Edits to a minibinder against a flavodoxin family protein

The target is a flavodoxin family protein from Glycomycetaceae.

Target sequence: MDNSQRRFLFILGSARDERNESNTEILTRQAAQQLPEGTEQEWIRLTDYPLDPFRDRSDSGDTPTFPKGNEKALLDATLAATDLVIASPLYWYGVSSYTQAYLEYWDKWFLIPELNFEERMKGRNLWGVTAMGVKQTEHSDPLRDKLSLTAEFMSMEWKGFLVATSGGSGQIRKREEAMVKAKEFFA

Starting binder sequence: MTLSERLKAIANDPDFDLGFSASLFNGLDEARSAISDGIDKYFAKYGEKDLEDLNIDRFIDFMQDFFDENGYTLGRIYYLSNAVYRIIDKAEAQ

In silico complex, binder last:
Amino acid sequence: MDNSQRRFLFILGSARDERNESNTEILTRQAAQQLPEGTEQEWIRLTDYPLDPFRDRSDSGDTPTFPKGNEKALLDATLAATDLVIASPLYWYGVSSYTQAYLEYWDKWFLIPELNFEERMKGRNLWGVTAMGVKQTEHSDPLRDKLSLTAEFMSMEWKGFLVATSGGSGQIRKREEAMVKAKEFFA
Amino acid sequence: MTLSERLKAIANDPDFDLGFSASLFNGLDEARSAISDGIDKYFAKYGEKDLEDLNIDRFIDFMQDFFDENGYTLGRIYYLSNAVYRIIDKAEAQ
Repeated sequence: MDNSQRRFLFILGSARDERNESNTEILTRQAAQQLPEGTEQEWIRLTDYPLDPFRDRSDSGDTPTFPKGNEKALLDATLAATDLVIASPLYWYGVSSYTQAYLEYWDKWFLIPELNFEERMKGRNLWGVTAMGVKQTEHSDPLRDKLSLTAEFMSMEWKGFLVATSGGSGQIRKREEAMVKAKEFFA
Repeated sequence: MTLSERLKAIANDPDFDLGFSASLFNGLDEARSAISDGIDKYFAKYGEKDLEDLNIDRFIDFMQDFFDENGYTLGRIYYLSNAVYRIIDKAEAQ
């Protein structure tokens, strides 16, 4: 059964290293604790898989170079997932540059016929998570809408968006409302 | 010592790092005064509590509303709010 074979890929777009706890990652991990037993989970921190800046060569006439290295690893994880969770801090009302670079590479993958990327992503679930610093959580709407439009373009199922307010590194644990929302996110 | 007095003592300690440059607020005295005033208004409205019973969600949201009502921009509210979190951390460590 397709529902019994769910595999969650968590794409962590935080720019913080492991010495400074990412509130978005904390929020995401709190939500993931509520996934049913036996649900496969893969966690990728994009800073561990650096990509070159995306170059749009769609009009060049050149065949796209087949993915290698970090790009191949990200592609394989993406194609293996039934559920893709984009967890990015809110940086100037958008995703982090790391997250944006990852999404821009979908354009290259779309153009590689051997991948059949569009058909393989069709019907898969897309989720978004962000943590931000002020109580006006509707200021995250541009980030939410970027992801929902990405799902629409790829014929994926937009499943939901988790946003919570916090303070500095790690302070989201103090926000009881955020922790409660997280526990309900994948339910 | 009441919780409001404890939090204000931390906020007004010149050695306590609020987490931002003095130039952001025309000197740290402005920021410390705004934080102290907000703390006073919060506890006047909701009553004194032990730190363990402080509703942090309500407290932080109240402080952000207080700063907004006093004319601070969203960017300055962000930094003042972070300072309030740091004050809570310090109180918890005492």

All structures and binding effects described here are computed predictions, not experimental measurements.

Making T73→S, Y78→E and R86→N in the starting binder is predicted to strengthen binding. N86 hydrogen bonds to target Q171, where R86 had no lasting contact. E78 rests against target G133 as the tyrosine did, and loop position 73 has no stable partner in either form. Binder Q64 also gains packing against target V134. The new hydrogen bond may help, although no edit is tested alone. This mutant becomes the running best.

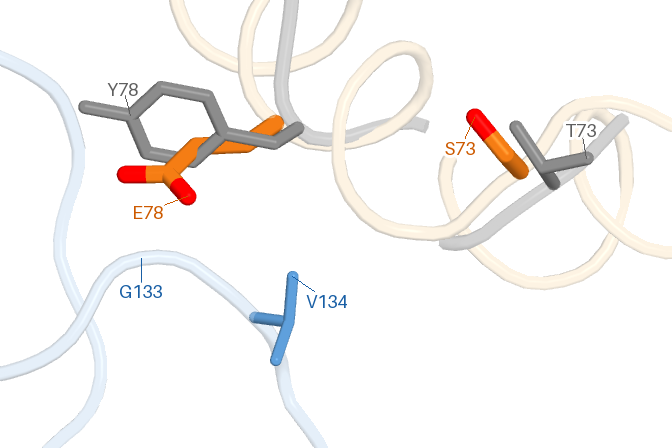
Y78→E and T73→S with target G133 and V134, showing old side chains in gray, new ones in orange and target residues in blue. Dashes in these pictures mark polar contacts in a single prediction; the text follows the consensus of the predictions, so the two can differ.

Next to the running best, the N55→S, Y79→H mutant is predicted to bind better. Neither loop position 55 nor position 79 in helix 4 steadily touches the target, before or after. Elsewhere, binder N82 loses a hydrogen bond to the target G168 backbone, and binder Y85 loses its packing against target K174. The contacts do not explain the gain. Both edits are carried forward.

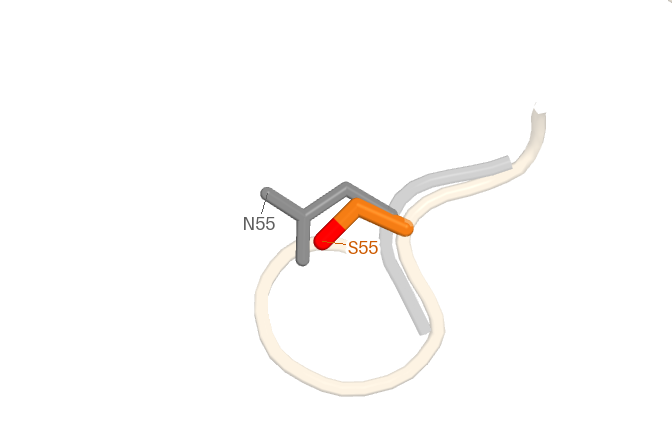
N55→S, with no target residue near enough to be drawn.

With D61→Y, E78→D and Y85→F, the binder likely ranks far below the running best. The mutant cannot be placed reliably on the target, so only the old contacts offer clues. D61→Y removes the charge that pairs with target R175, and Y85→F removes the hydroxyl that presumably hydrogen bonds to the same arginine. E78→D shortens the side chain beside target G133. Weakening two links to R175 at once is a plausible cause.

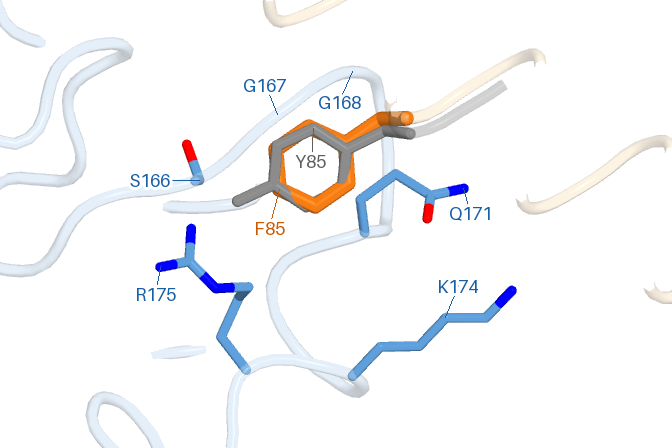
Y85→F with target S166, G167, Q171 and R175.

Modelling suggests that S81→Q with I88→T greatly hinders recognition of the target, and no dependable complex emerges. In the running best, these helix 4 residues only graze the target, S81 at G133 and I88 at K174. Glutamine may be too large for the serine's space, and threonine may give up useful hydrophobic surface, but such light contacts leave the cause open.

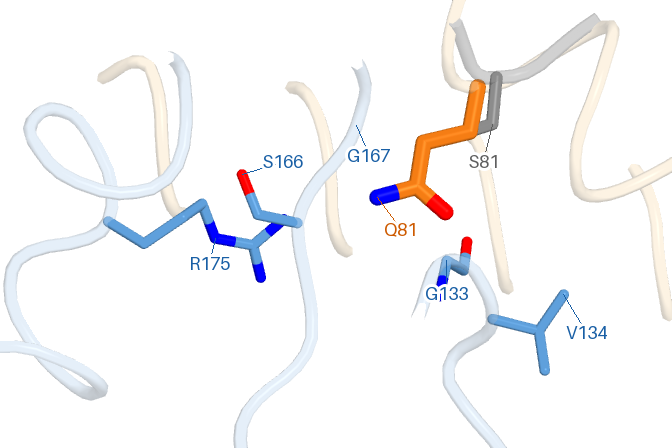
S81→Q with target G133, V134, S166, G167 and R175.

The pair I60→F and Y72→F, compared with the running best, is predicted to reduce affinity sharply. F60 lies against target R175, which I60 hardly reached, while loop position 72 has no consistent target contact with either ring. Binder D57 gains packing against target E177, but binder D61 comes near that like charge and stops packing against target K135. Binder N86 loses its hydrogen bond to target Q171. These shifts may outweigh the added packing, and the mutant is set aside.

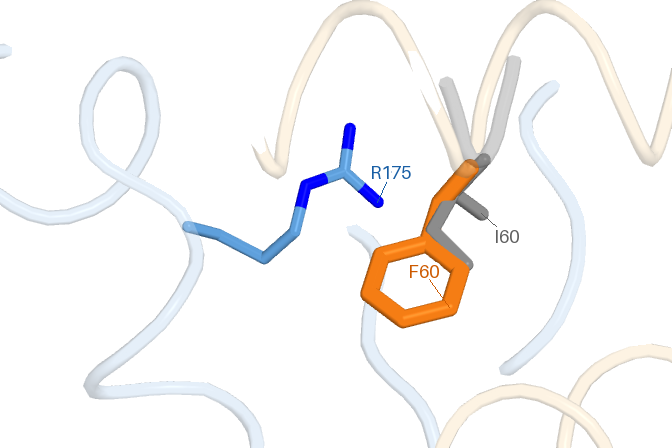
I60→F beside target R175.

Relative to the running best, the I56→Y, I60→F, K90→T mutant is expected to bind better. Y56 retains the isoleucine's contact with target K174, and F60 now lies against both K174 and R175. Position 90 has no stable target contact before or after. Packing also appears between binder I88 and target K174, and between binder D57 and target E177. The two rings plausibly suit the long hydrocarbon stems of lysine and arginine. Because the previous mutant also has F60, its loss may reflect Y72→F, or a need for the edits that accompany F60 here. All three edits join the running best.

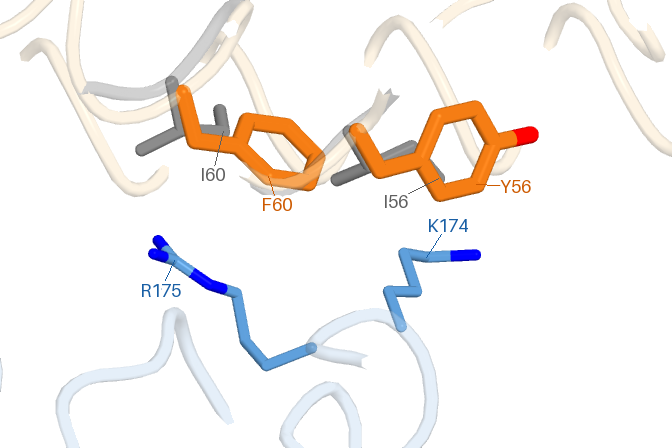
I60→F and I56→Y with target K174 and R175.

Introducing Y56→F, Y85→E and D89→L into the binder is predicted to weaken binding greatly, leaving no well-defined complex. In the running best, Y85 covers target S166, G167, Q171 and R175, a surface that glutamate is unlikely to fill. D89 hydrogen bonds to target Q171 and forms a salt bridge with K174, and a leucine side chain can do neither. Y56→F preserves the ring that meets target K174, but its own effect is unresolved.

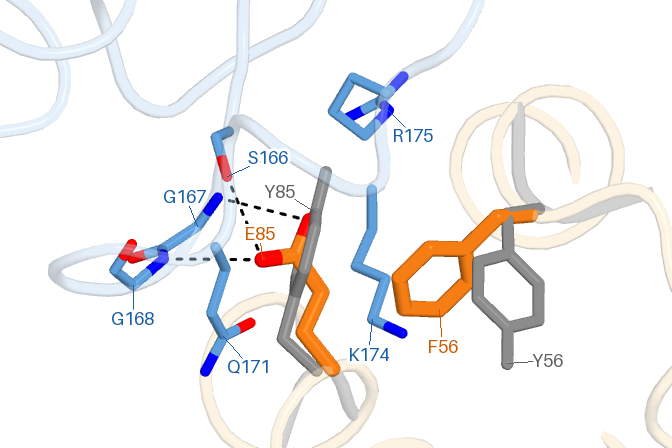
Y85→E and Y56→F with target S166, G167, Q171, K174 and R175.

Next to the running best, the D57→L, I88→L, E92→D mutant is predicted to bind far worse, and its position on the target is uncertain. D57 normally pairs with target R175 and hydrogen bonds to the backbone of E176 and E177, interactions unavailable to a leucine side chain. The other edits are conservative, but both alter partners of target K174, reshaping the hydrophobic residue at 88 and shortening the acid at 92.

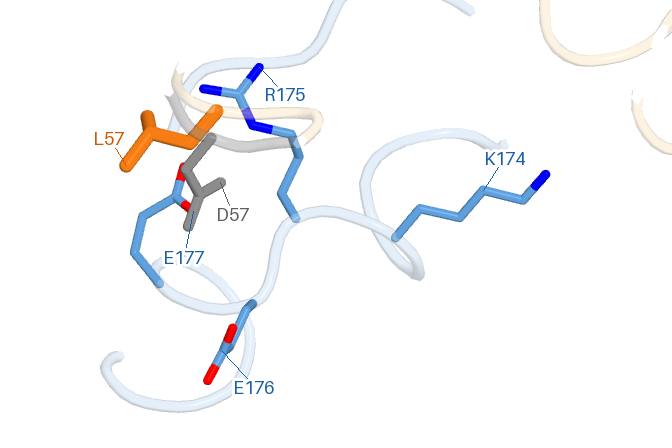
D57→L with target R175, E176 and E177.

With D57→N, F60→Q and L74→I, the binder is expected to rank far below the running best. No reliable bound structure results. Asparagine resembles D57 in shape but lacks the charge for a salt bridge to target R175. F60→Q removes the ring lying against target K174 and R175, while L74 only skims target V134, Q136 and H139. The loss may again center on the arginine.

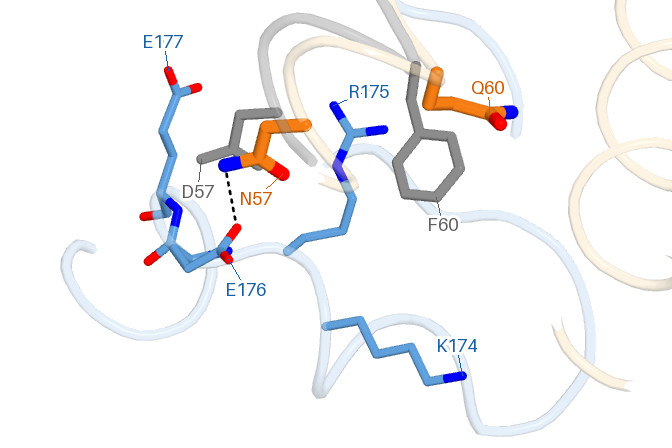
D57→N and F60→Q with target K174, R175, E176 and E177.

The model suggests that D57→P, D65→E and I88→K together severely hinder recognition, and it settles on no binding mode. Proline removes the carboxylate that engages target R175 and may distort binder helix 3. D65→E lengthens the acid paired with target K135. I88→K puts a positive charge where isoleucine meets target K174, which could cause repulsion.

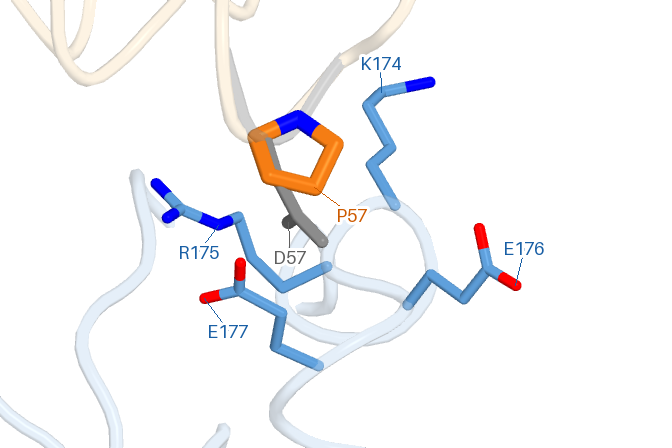
D57→P, overlaid on the earlier design's pose, with target R175, E176 and E177.

The combination D57→T, Q64→E and E78→M, compared with the running best, is predicted to reduce affinity substantially. T57 touches and hydrogen bonds to target E177, but loses the aspartate's salt bridge to R175 and its bond to the E176 backbone. E64 makes its own salt bridge to R175 and keeps hold of target K135, while giving up the G133 backbone bond and the V134 contact. M78 reaches target V134 as well as G133, and binder Y85 no longer lies against R175. An acid at 64 apparently does not make up for these losses.

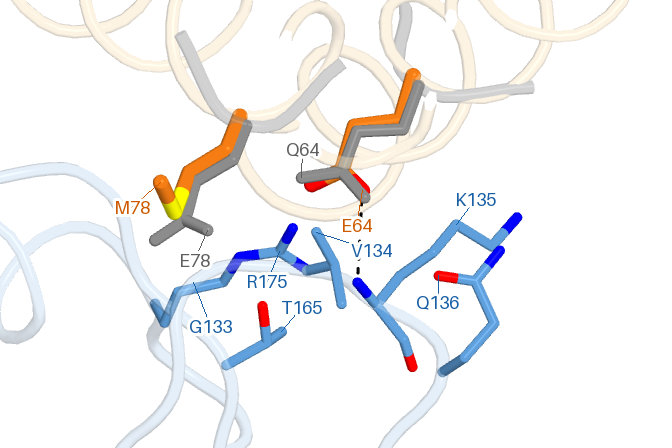
Q64→E and E78→M with target G133, V134, K135 and R175.

Relative to the running best, the D57→N, Y85→R, D89→G mutant is expected to bind much worse, with no trustworthy placement. The edits remove the acids at 57 and 89, which pair with target R175 and K174 respectively, and replace the broadly packed tyrosine with a positive side chain. That charge probably suits this basic patch poorly, and glycine may also loosen helix 4.

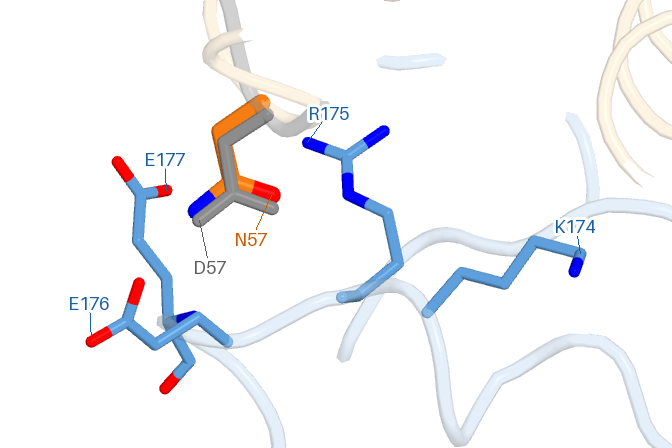
D57→N, overlaid on the earlier design's pose, with target K174, R175, E176 and E177.

Placing D57→K, D61→E and N86→H in the binder weakens predicted binding severely, and the bound arrangement is unresolved. D57→K reverses a charge facing target R175, and any attraction to nearby target E176 and E177 seems insufficient to compensate. D61→E lengthens the arginine's other acidic partner, and N86→H replaces the amide that hydrogen bonds to target Q171.

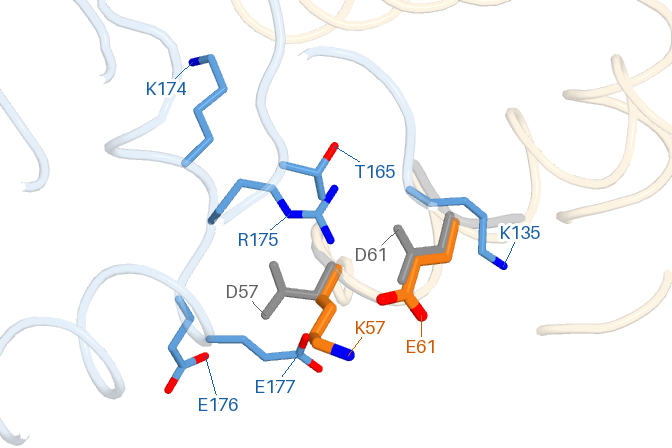
D57→K and D61→E, overlaid on the earlier design's pose, with target K135, R175, E176 and E177.

Next to the running best, the D57→H, D61→L mutant is computed to bind far worse and yields no convincing complex. Both aspartates that form salt bridges with target R175 are replaced, and nothing else changes. This suggests that the pair is valuable despite lying near the negative charge of target E177, although it does not show which aspartate matters more.

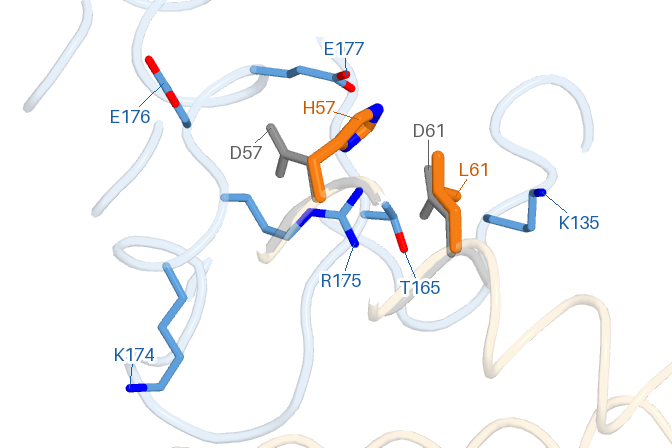
D57→H and D61→L, overlaid on the earlier design's pose, with target K135, R175, E176 and E177.

With Q64→W, I88→D and E92→Y, the binder is predicted to rank far below the running best. W64 spreads over target V134, K135 and Q136 but lacks the glutamine's hydrogen bonds to the G133 and K135 backbone. D88 trades packing against target K174 for a salt bridge, while Y92 loses the glutamate's bridge to that lysine. Binder F60, D65 and N82 also lose packing against target R175, K135 and G167 respectively, suggesting a looser fit across the interface.

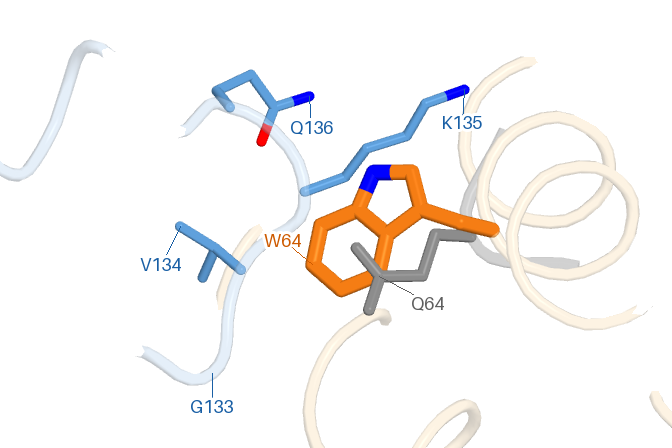
Q64→W with target G133, V134, K135 and Q136.

The best design overall is the sixth mutant, which carries N55→S, I56→Y, I60→F, T73→S, Y78→E, Y79→H, R86→N and K90→T. It is predicted to bind far better than the starting binder, and its interface is modelled with confidence.

Final binder sequence: MTLSERLKAIANDPDFDLGFSASLFNGLDEARSAISDGIDKYFAKYGEKDLEDLSYDRFFDFMQDFFDENGYSLGRIEHLSNAVYNIIDTAEAQ

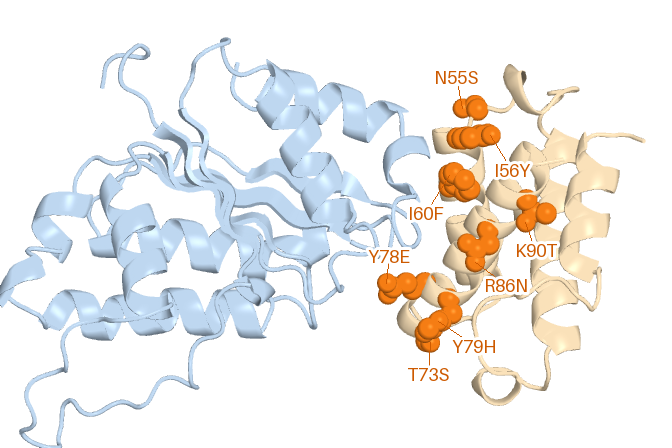
The whole final complex, with the target pale blue, the binder pale orange and side chains that differ from the start as orange spheres.

The predictions favor a binder whose helices 3 and 4 meet three basic target residues with acids: D57 and D61 for target R175, D89 and E92 for target K174, and D65 for target K135. They also favor aromatic or hydrophobic packing alongside these salt bridges, with binder Y56, F60 and I88 against K174, and F60 and Y85 against R175. Y85 additionally covers the target loop at S166 and G167. Polar side chains complete the fit, with binder D57 and Q64 hydrogen bonding to target backbone, and binder N86 and D89 to target Q171.

The predictions disfavor mutants that remove the acids, replace Y85 or Q64, enlarge S81, or put a polar or charged residue at 88. Because every mutant combines several edits, these preferences for individual positions remain inferences.